Interviewer: The target is a bacterial pentapeptide repeat-containing protein.

Target sequence: MICFLTGFRYNIMRILGILLLACTGMTTPVLTGAALAECTDFAAPGVNWRRCFQDGQSLPDSDLTGAQLRDATFKRADLNNSLFIGADIYRGKFISAKLENADFTDANLQSADFTKAELADANFTNADLRNARFVGAILHGANFTNASVEGAIFRNADLSGAIWIDGVRVCKQGSVGTCR

Starting minibinder: SNETEEEREYDKEEMSELIKKLIEKLKATESPKDKAIIIEMIKNTTNQLIEIILIGLGVDEELVEALQ

Here is the predicted structure of the unmutated complex.
Amino acid sequence: MICFLTGFRYNIMRILGILLLACTGMTTPVLTGAALAECTDFAAPGVNWRRCFQDGQSLPDSDLTGAQLRDATFKRADLNNSLFIGADIYRGKFISAKLENADFTDANLQSADFTKAELADANFTNADLRNARFVGAILHGANFTNASVEGAIFRNADLSGAIWIDGVRVCKQGSVGTCR
Amino acid sequence: SNETEEEREYDKEEMSELIKKLIEKLKATESPKDKAIIIEMIKNTTNQLIEIILIGLGVDEELVEALQ
């Protein structure tokens, strides 16, 4: 009977896991194959930290390549020298985070919040930064080669020495709020 | 402060739940190296929870941030 209801598309994985269990004889949602965030997992490539709170954590030199970080928060975290290559960081929060030399190559950072983040020498090559916030961020020497920055806010951001989106223009010393 | 009261209440609940889960993980962990990592995660999450509570009680944000 419950198998008849599998036609409710966005109910399959989240809302009606009990109904699926009844049809298949399974007793727990864990057997449905639903991707569940595990916020106690250690930093590792591909870790599922969706919606996890990692505020204030000490995560320098972490490998978060390909991690699922959608809606995760790292306010005031130490993430210096960490790898976010290809990570999904949609609406991630990095307010006041330490991200010096962090590598966001190919990351999805749409609507991410880097307000007051320390991003010196961070790598955003090929990153999707549409609607991201860099209000008051330190972006000295950051690399934006081929990044998508439509709608991004750089108010009070220090872009001095950053490599801009064409990969050739280098922002002049004193570039605050805009690449000059 | 840039956080609203509603955001602080949500964050307190999520951090409290995370601390509880980290304690359970600690009890189930055998490696001394991994135990040390989990203890640091608990310490850091607890410090963030204390800061949010103090801000909600009206303590000056600059003083709260000095507690790191």

The structures and binding effects discussed here are all predicted by computation, and none is an experimental measurement.

What happens with E51L in the binder?

Designer: Glu51, on helix 2, only grazes the target's Arg76. The change is expected to help, and it becomes the baseline, the design that later changes build on. Leu51 touches Arg76 just as lightly, so the contacts don't explain the gain.

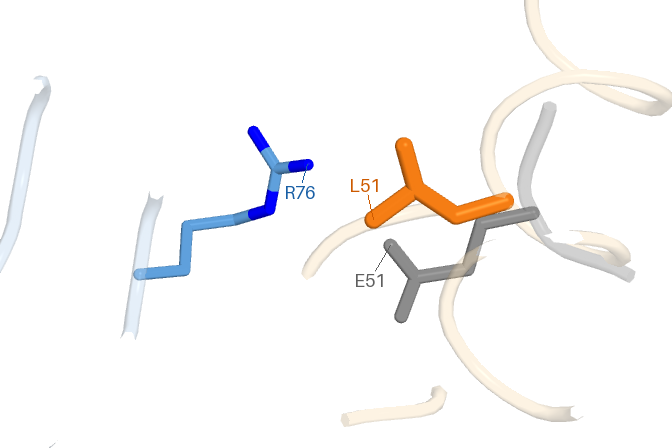
E51L beside target Arg76, with the old side chain gray, the new one orange and target residues blue. Only one of the repeated predictions is pictured each time, with dashes for its possible hydrogen bonds; the discussion ignores those that don't recur across predictions.

Interviewer: What about Y10E, D11K, E14M and K21L together on helix 1?

Designer: The binder's Tyr10, Asp11 and Glu14 lie against target Phe53, while its Lys21 brushes target Thr40. This set is also expected to help, and it is carried forward.

The binder shifts. Its Met14 reaches the target's Val30, Leu36 and Phe53, and its Leu21 covers target Leu36 and Ala37. Binder Glu10 meets target Val30, and Lys11 stays on Phe53. A salt bridge forms between binder Glu65 and target Arg76, while one between binder Glu3 and target Lys75 is lost. Nonpolar side chains probably suit this greasy patch better than charged ones, though no single change can take the credit.

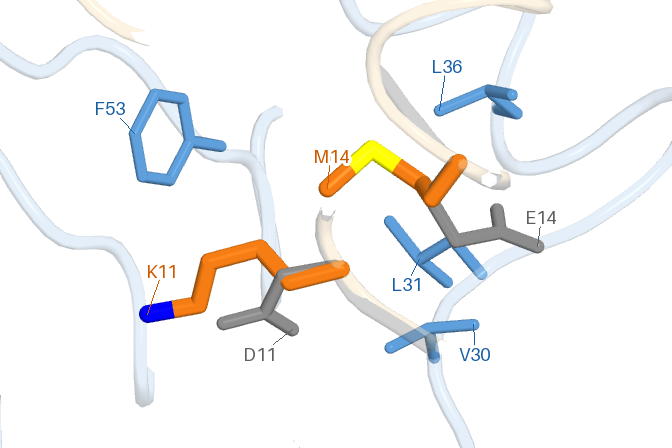
E14M and D11K near target Val30, Leu31, Leu36 and Phe53, with the old binder laid onto the new pose.

Interviewer: And M15G with I38L?

Designer: Binder Met15 has no stable contact at this point, and Ile38, on helix 2, rests on target Phe42. The pair is expected to help and joins the baseline. Leu38 keeps the Phe42 contact, while Gly15 hardly reaches target Phe53. The binder's Glu3 and Lys11 gain salt bridges to target Lys75 and Asp55, respectively, though its Lys25 leaves target Thr40 and Phe42. Either change could be responsible.

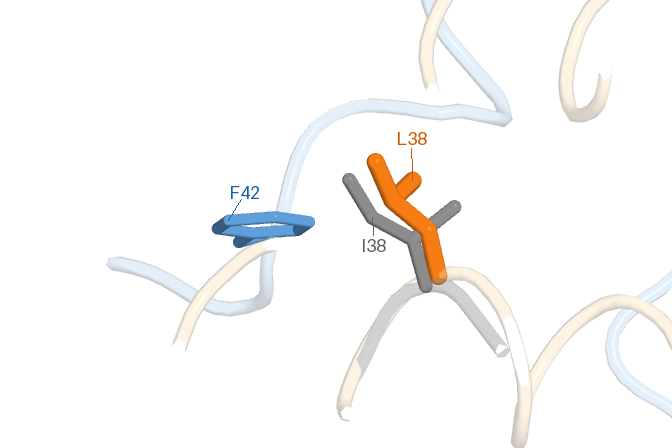
I38L beside target Phe42.

Interviewer: How does a variant with K11H, M14F, G15Y and E40T fare?

Designer: Binder Lys11, Met14 and, faintly, Gly15 surround target Phe53, with Lys11 also paired to target Asp55. Binder Glu40 skims target Gln57 and Ser58. These changes are expected to hurt badly, so the baseline stays. His11, Phe14 and Tyr15 all contact Phe53, but the binder's Thr45 and Leu49 lose it. The added rings may crowd helix 2 away from that spot.

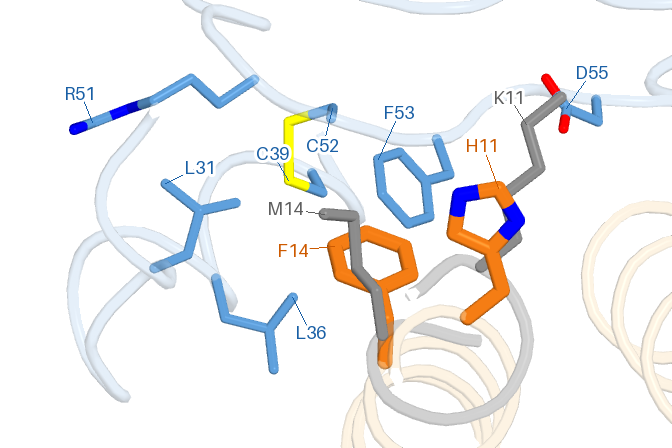
M14F and K11H among target residues including Leu36, Cys39, Phe53 and Asp55.

Interviewer: What do L18V and L22F do?

Designer: On helix 1, Leu18 touches target Leu36 and Cys39, and Leu22 touches target Thr40. The pair is expected to hurt and is dropped. Val18 keeps Leu36 but loses Cys39. Phe22 stays on Thr40, which binder Met41 no longer reaches. Shorter reach at 18 or extra bulk at 22 could spoil the fit.

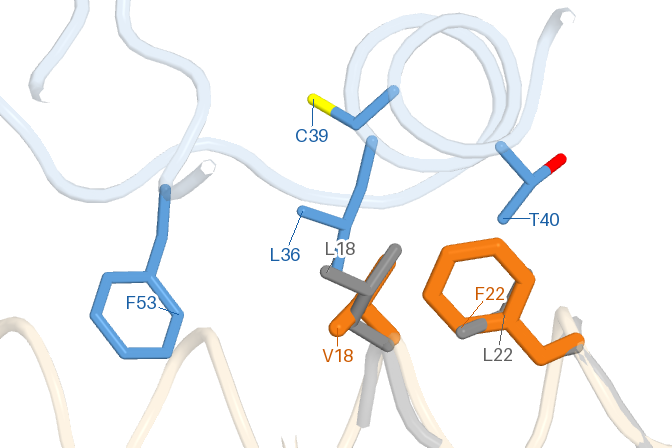
L18V and L22F with target Leu36, Cys39, Thr40 and Phe53.

Interviewer: Suppose the changes are S1A, D34K, I37Q and E61K.

Designer: Binder Ser1 grazes target Ile95, and Asp34 and Ile37 on helix 2 lean on target Phe42. Glu61, on helix 3, forms a salt bridge with target Lys75. This combination is expected to hurt as well. Ala1 remains marginal and Lys34 and Gln37 still meet Phe42, but Lys61 has no steady partner. The lost charge pair, or a more polar neighbor for Phe42, may account for it.

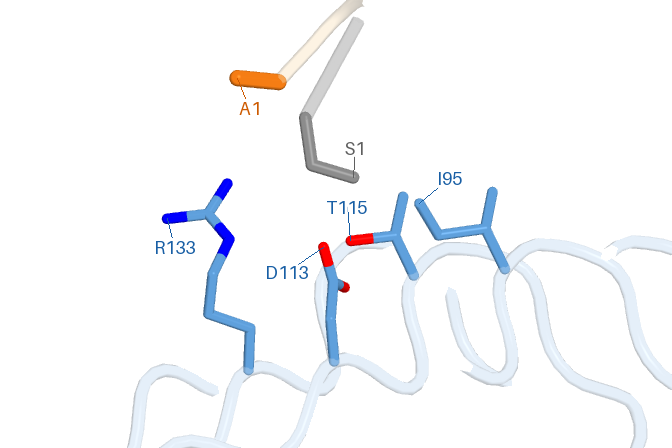
S1A near target Ile95, Asp113, Thr115 and Arg133.

Interviewer: What about E10Q alone?

Designer: In the baseline, binder Glu10 sits against target Pro29 and Val30. The change is expected to make little difference and isn't kept. Gln10 only brushes target Thr27 and Thr28, which suggests that neither the charge nor the old contacts contribute much.

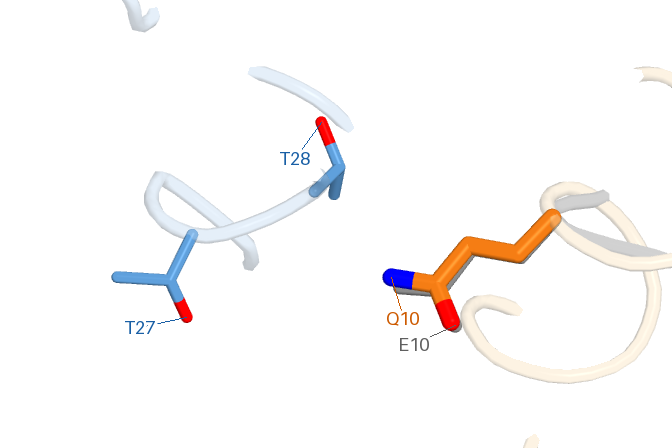
E10Q near target Thr27 and Thr28, with the old binder laid onto the new pose.

Interviewer: And G15S paired with E61P?

Designer: Binder Gly15 is just within reach of target Phe53, and binder Glu61 pairs with target Lys75. Together the changes are expected to hurt. Ser15 adds little contact, and Pro61 gives up the salt bridge. Proline also lacks the backbone hydrogen that helices use for bonding, so it may unsettle helix 3, although its effect can't be separated from serine's.

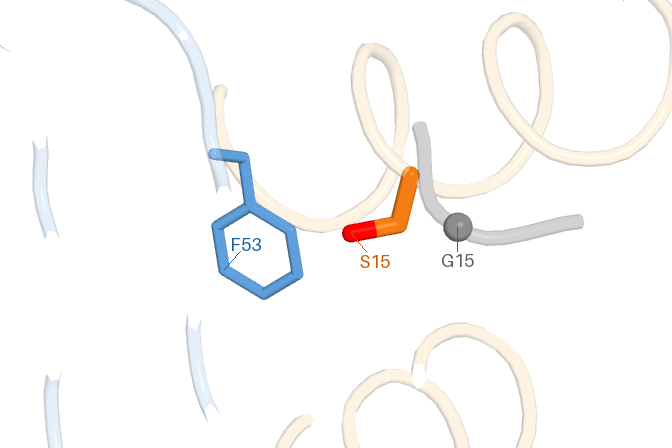
G15S beside target Phe53.

Interviewer: Where do L21S and L38K lead?

Designer: Binder Leu21 covers target Leu36 and Ala37, and binder Leu38 lies on target Phe42. Replacing both is expected to hurt severely. The binder can't be placed reliably, so there are no new contacts to read. Making a nonpolar contact polar on both helices at once plausibly removes too much support.

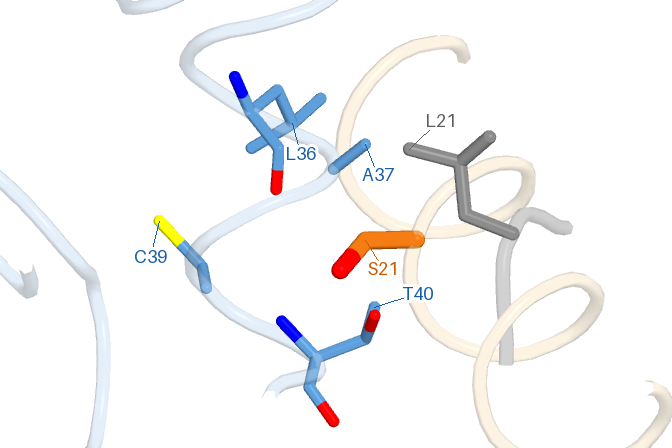
L21S near target Leu36, Ala37, Cys39 and Thr40, with the variant laid onto the earlier design's pose.

Interviewer: What if the only change is L21Y?

Designer: That replaces the same leucine over target Leu36 and Ala37. It is expected to hurt greatly, and the baseline holds. Again no trustworthy arrangement emerges. My inference is that tyrosine's large, hydroxyl-tipped ring fits poorly where leucine sits.

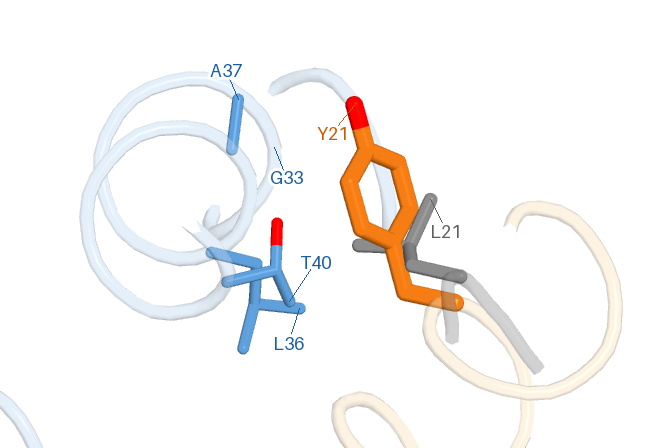
L21Y with target Gly33, Leu36, Ala37 and Thr40.

Interviewer: How about D34E, L38N, T45W and L51V, all on helix 2?

Designer: The binder's Asp34 and Leu38 contact target Phe42. Its Thr45 touches target Phe53 and hydrogen-bonds to target Gln57, and its Leu51 skims target Arg76. The set is expected to hurt by a wide margin, with the binder's placement left uncertain. Tryptophan may be too large at 45, or asparagine too polar at 38, but neither is tested alone.

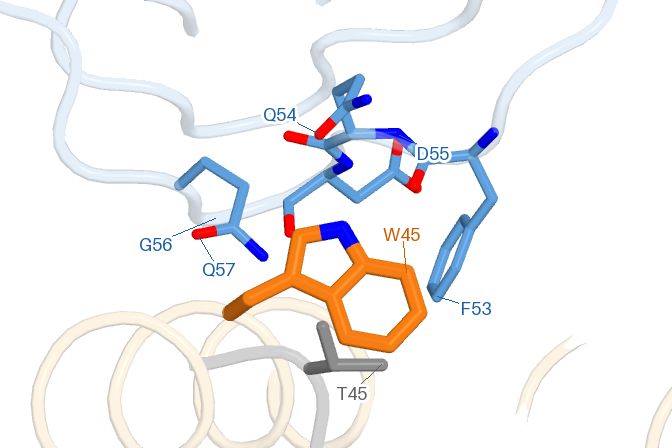
T45W near target Phe53, Asp55 and Gln57, with the variant laid onto the earlier design's pose.

Interviewer: Take G15V, E17F, L21E and M41R. What happens?

Designer: Binder Gly15 and Glu17 lightly touch target Phe53 and Leu36, respectively, and binder Leu21 covers Leu36 and Ala37. Binder Met41 spans target Thr40, Phe42 and Gln57. The expected effect is roughly neutral, so the baseline stays.

In a shifted pose, Val15 meets Phe53 and Phe17 meets Leu36, while Glu21 leaves the leucine's patch. Arg41 hydrogen-bonds to the target backbone at Cys39, Thr40 and Asp41. Such gains may offset a loss at 21.

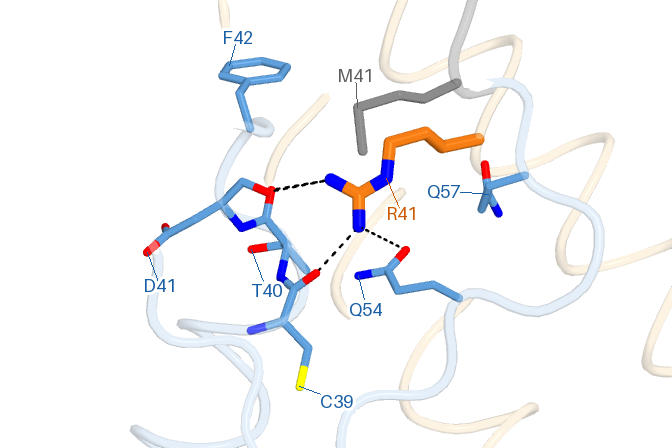
M41R among target Cys39, Thr40, Asp41, Phe42, Gln54 and Gln57.

Interviewer: What does the charge reversal K11E do?

Designer: Binder Lys11 contacts target Phe53 and Thr73 and forms a salt bridge with target Asp55. Predicted binding is about the same, and lysine is retained. Glu11 still touches Phe53 and sits near the like-charged Asp55, but it pairs with target Lys75, which may compensate.

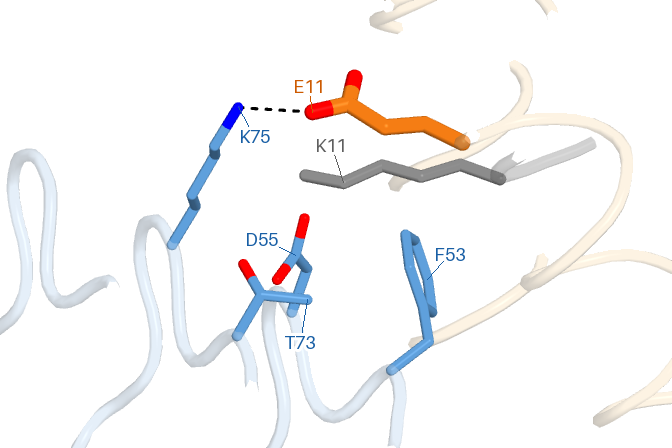
K11E with target Phe53, Asp55, Thr73 and Lys75.

Interviewer: And L21H?

Designer: Binder Leu21 again starts on target Leu36 and Ala37. Histidine is expected to hurt here. It keeps both contacts, but binder Met14 loses Leu36. A flat, polar ring probably matches this nonpolar surface less well than leucine does.

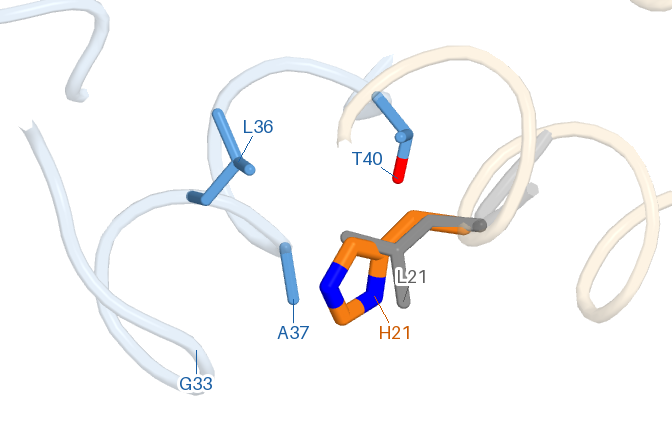
L21H with target Gly33, Leu36, Ala37 and Thr40.

Interviewer: How does G15V do by itself?

Designer: Binder Gly15, having no side chain, makes only glancing contact with target Phe53. Valine is expected to help, and this variant becomes the baseline. Both Val15 and binder Leu18 now rest against Phe53, although the salt bridges from the binder's Glu3 and Lys11 disappear. A compact nonpolar group seems to fill space beside the ring, and that may be worth more than those charge pairs.

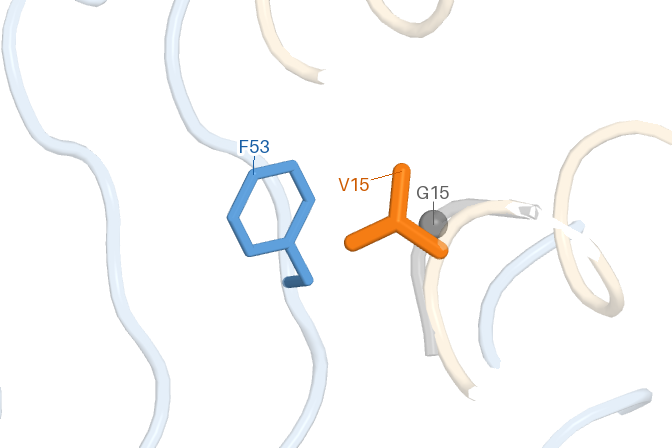
G15V beside target Phe53.

Interviewer: What comes of K11Y, L21A, N44L and E61D?

Designer: Binder Lys11 now just brushes target Val30 and Phe53, as binder Glu61 does target Lys75. The binder's Leu21 covers target Leu36 and Ala37, and its Asn44 lies against target Gln57. The combination is expected to hurt and is set aside.

Tyr11 contacts Phe53 and Leu44 adds target Ser58, while Asp61 has no stable partner. Ala21 loses the leucine's patch, and binder Met14 and Leu18 also lose Leu36. That thinner nonpolar cover is a plausible cause.

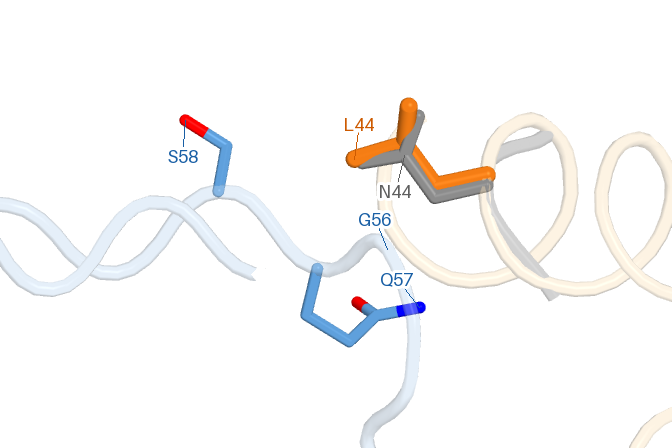
N44L near target Gly56, Gln57 and Ser58.

Interviewer: What about E40K?

Designer: Binder Glu40 skims target Gln57 and Ser58. The change is expected to neither help nor hurt, and it isn't adopted. Lys40 makes the same faint contacts, so charge appears to matter little there.

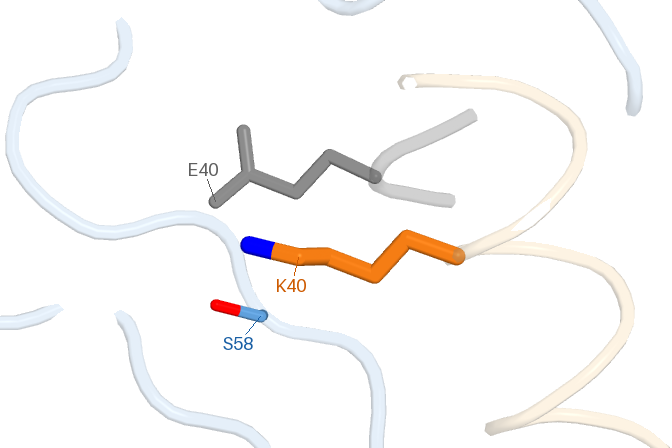
E40K beside target Ser58.

Interviewer: And N44A?

Designer: Binder Asn44 rests against target Gln57. Predicted binding is essentially unchanged, so asparagine stays. Ala44 still reaches Gln57, suggesting that the amide group is dispensable.

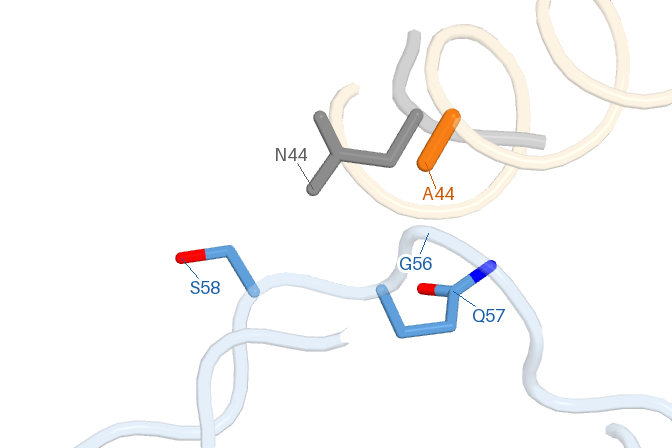
N44A near target Gly56, Gln57 and Ser58.

Interviewer: Which design is best overall?

Designer: It is the baseline that G15V produces, which is predicted to bind far better than the start, with a confidently modelled interface. Relative to the start, it carries Y10E, D11K, E14M, M15V, K21L, I38L and E51L.

Final sequence: SNETEEEREEKKEMVSELIKLLIEKLKATESPKDKAILIEMIKNTTNQLILIILIGLGVDEELVEALQ

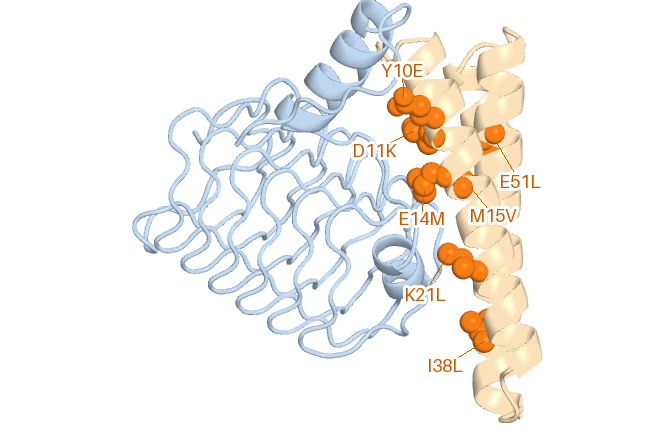
The whole final complex, with the target pale blue, the binder pale orange and side chains that differ from the start as orange spheres.

Interviewer: So what does this target want from a binder?

Designer: The predictions favor a nonpolar, nonaromatic face on helix 1, with Met14, Val15, Leu18 and Leu21 covering the target's Val30, Leu36, Ala37 and Phe53, and binder Leu22 on target Thr40. Single changes give the clearest evidence: valine over glycine at 15, and leucine over histidine or especially tyrosine at 21.

On helix 2, the favored design surrounds target Phe42 with Asp34, Ile37, Leu38 and Met41. Leucine is preferred to glutamate at 51, for reasons the contacts don't show. Polar contacts complete the interface: binder Thr45 hydrogen-bonds to target Gln57, binder Gln48 and Glu65 engage target Arg76, and binder Lys25 pairs with target Asp41. Binder positions 10, 11, 40 and 44 tolerate the single changes tried.

With less certainty, because the changes come in groups, the predictions argue against crowding target Phe53 with large rings, putting polar residues at binder positions 37 and 38, or replacing the binder's Glu61.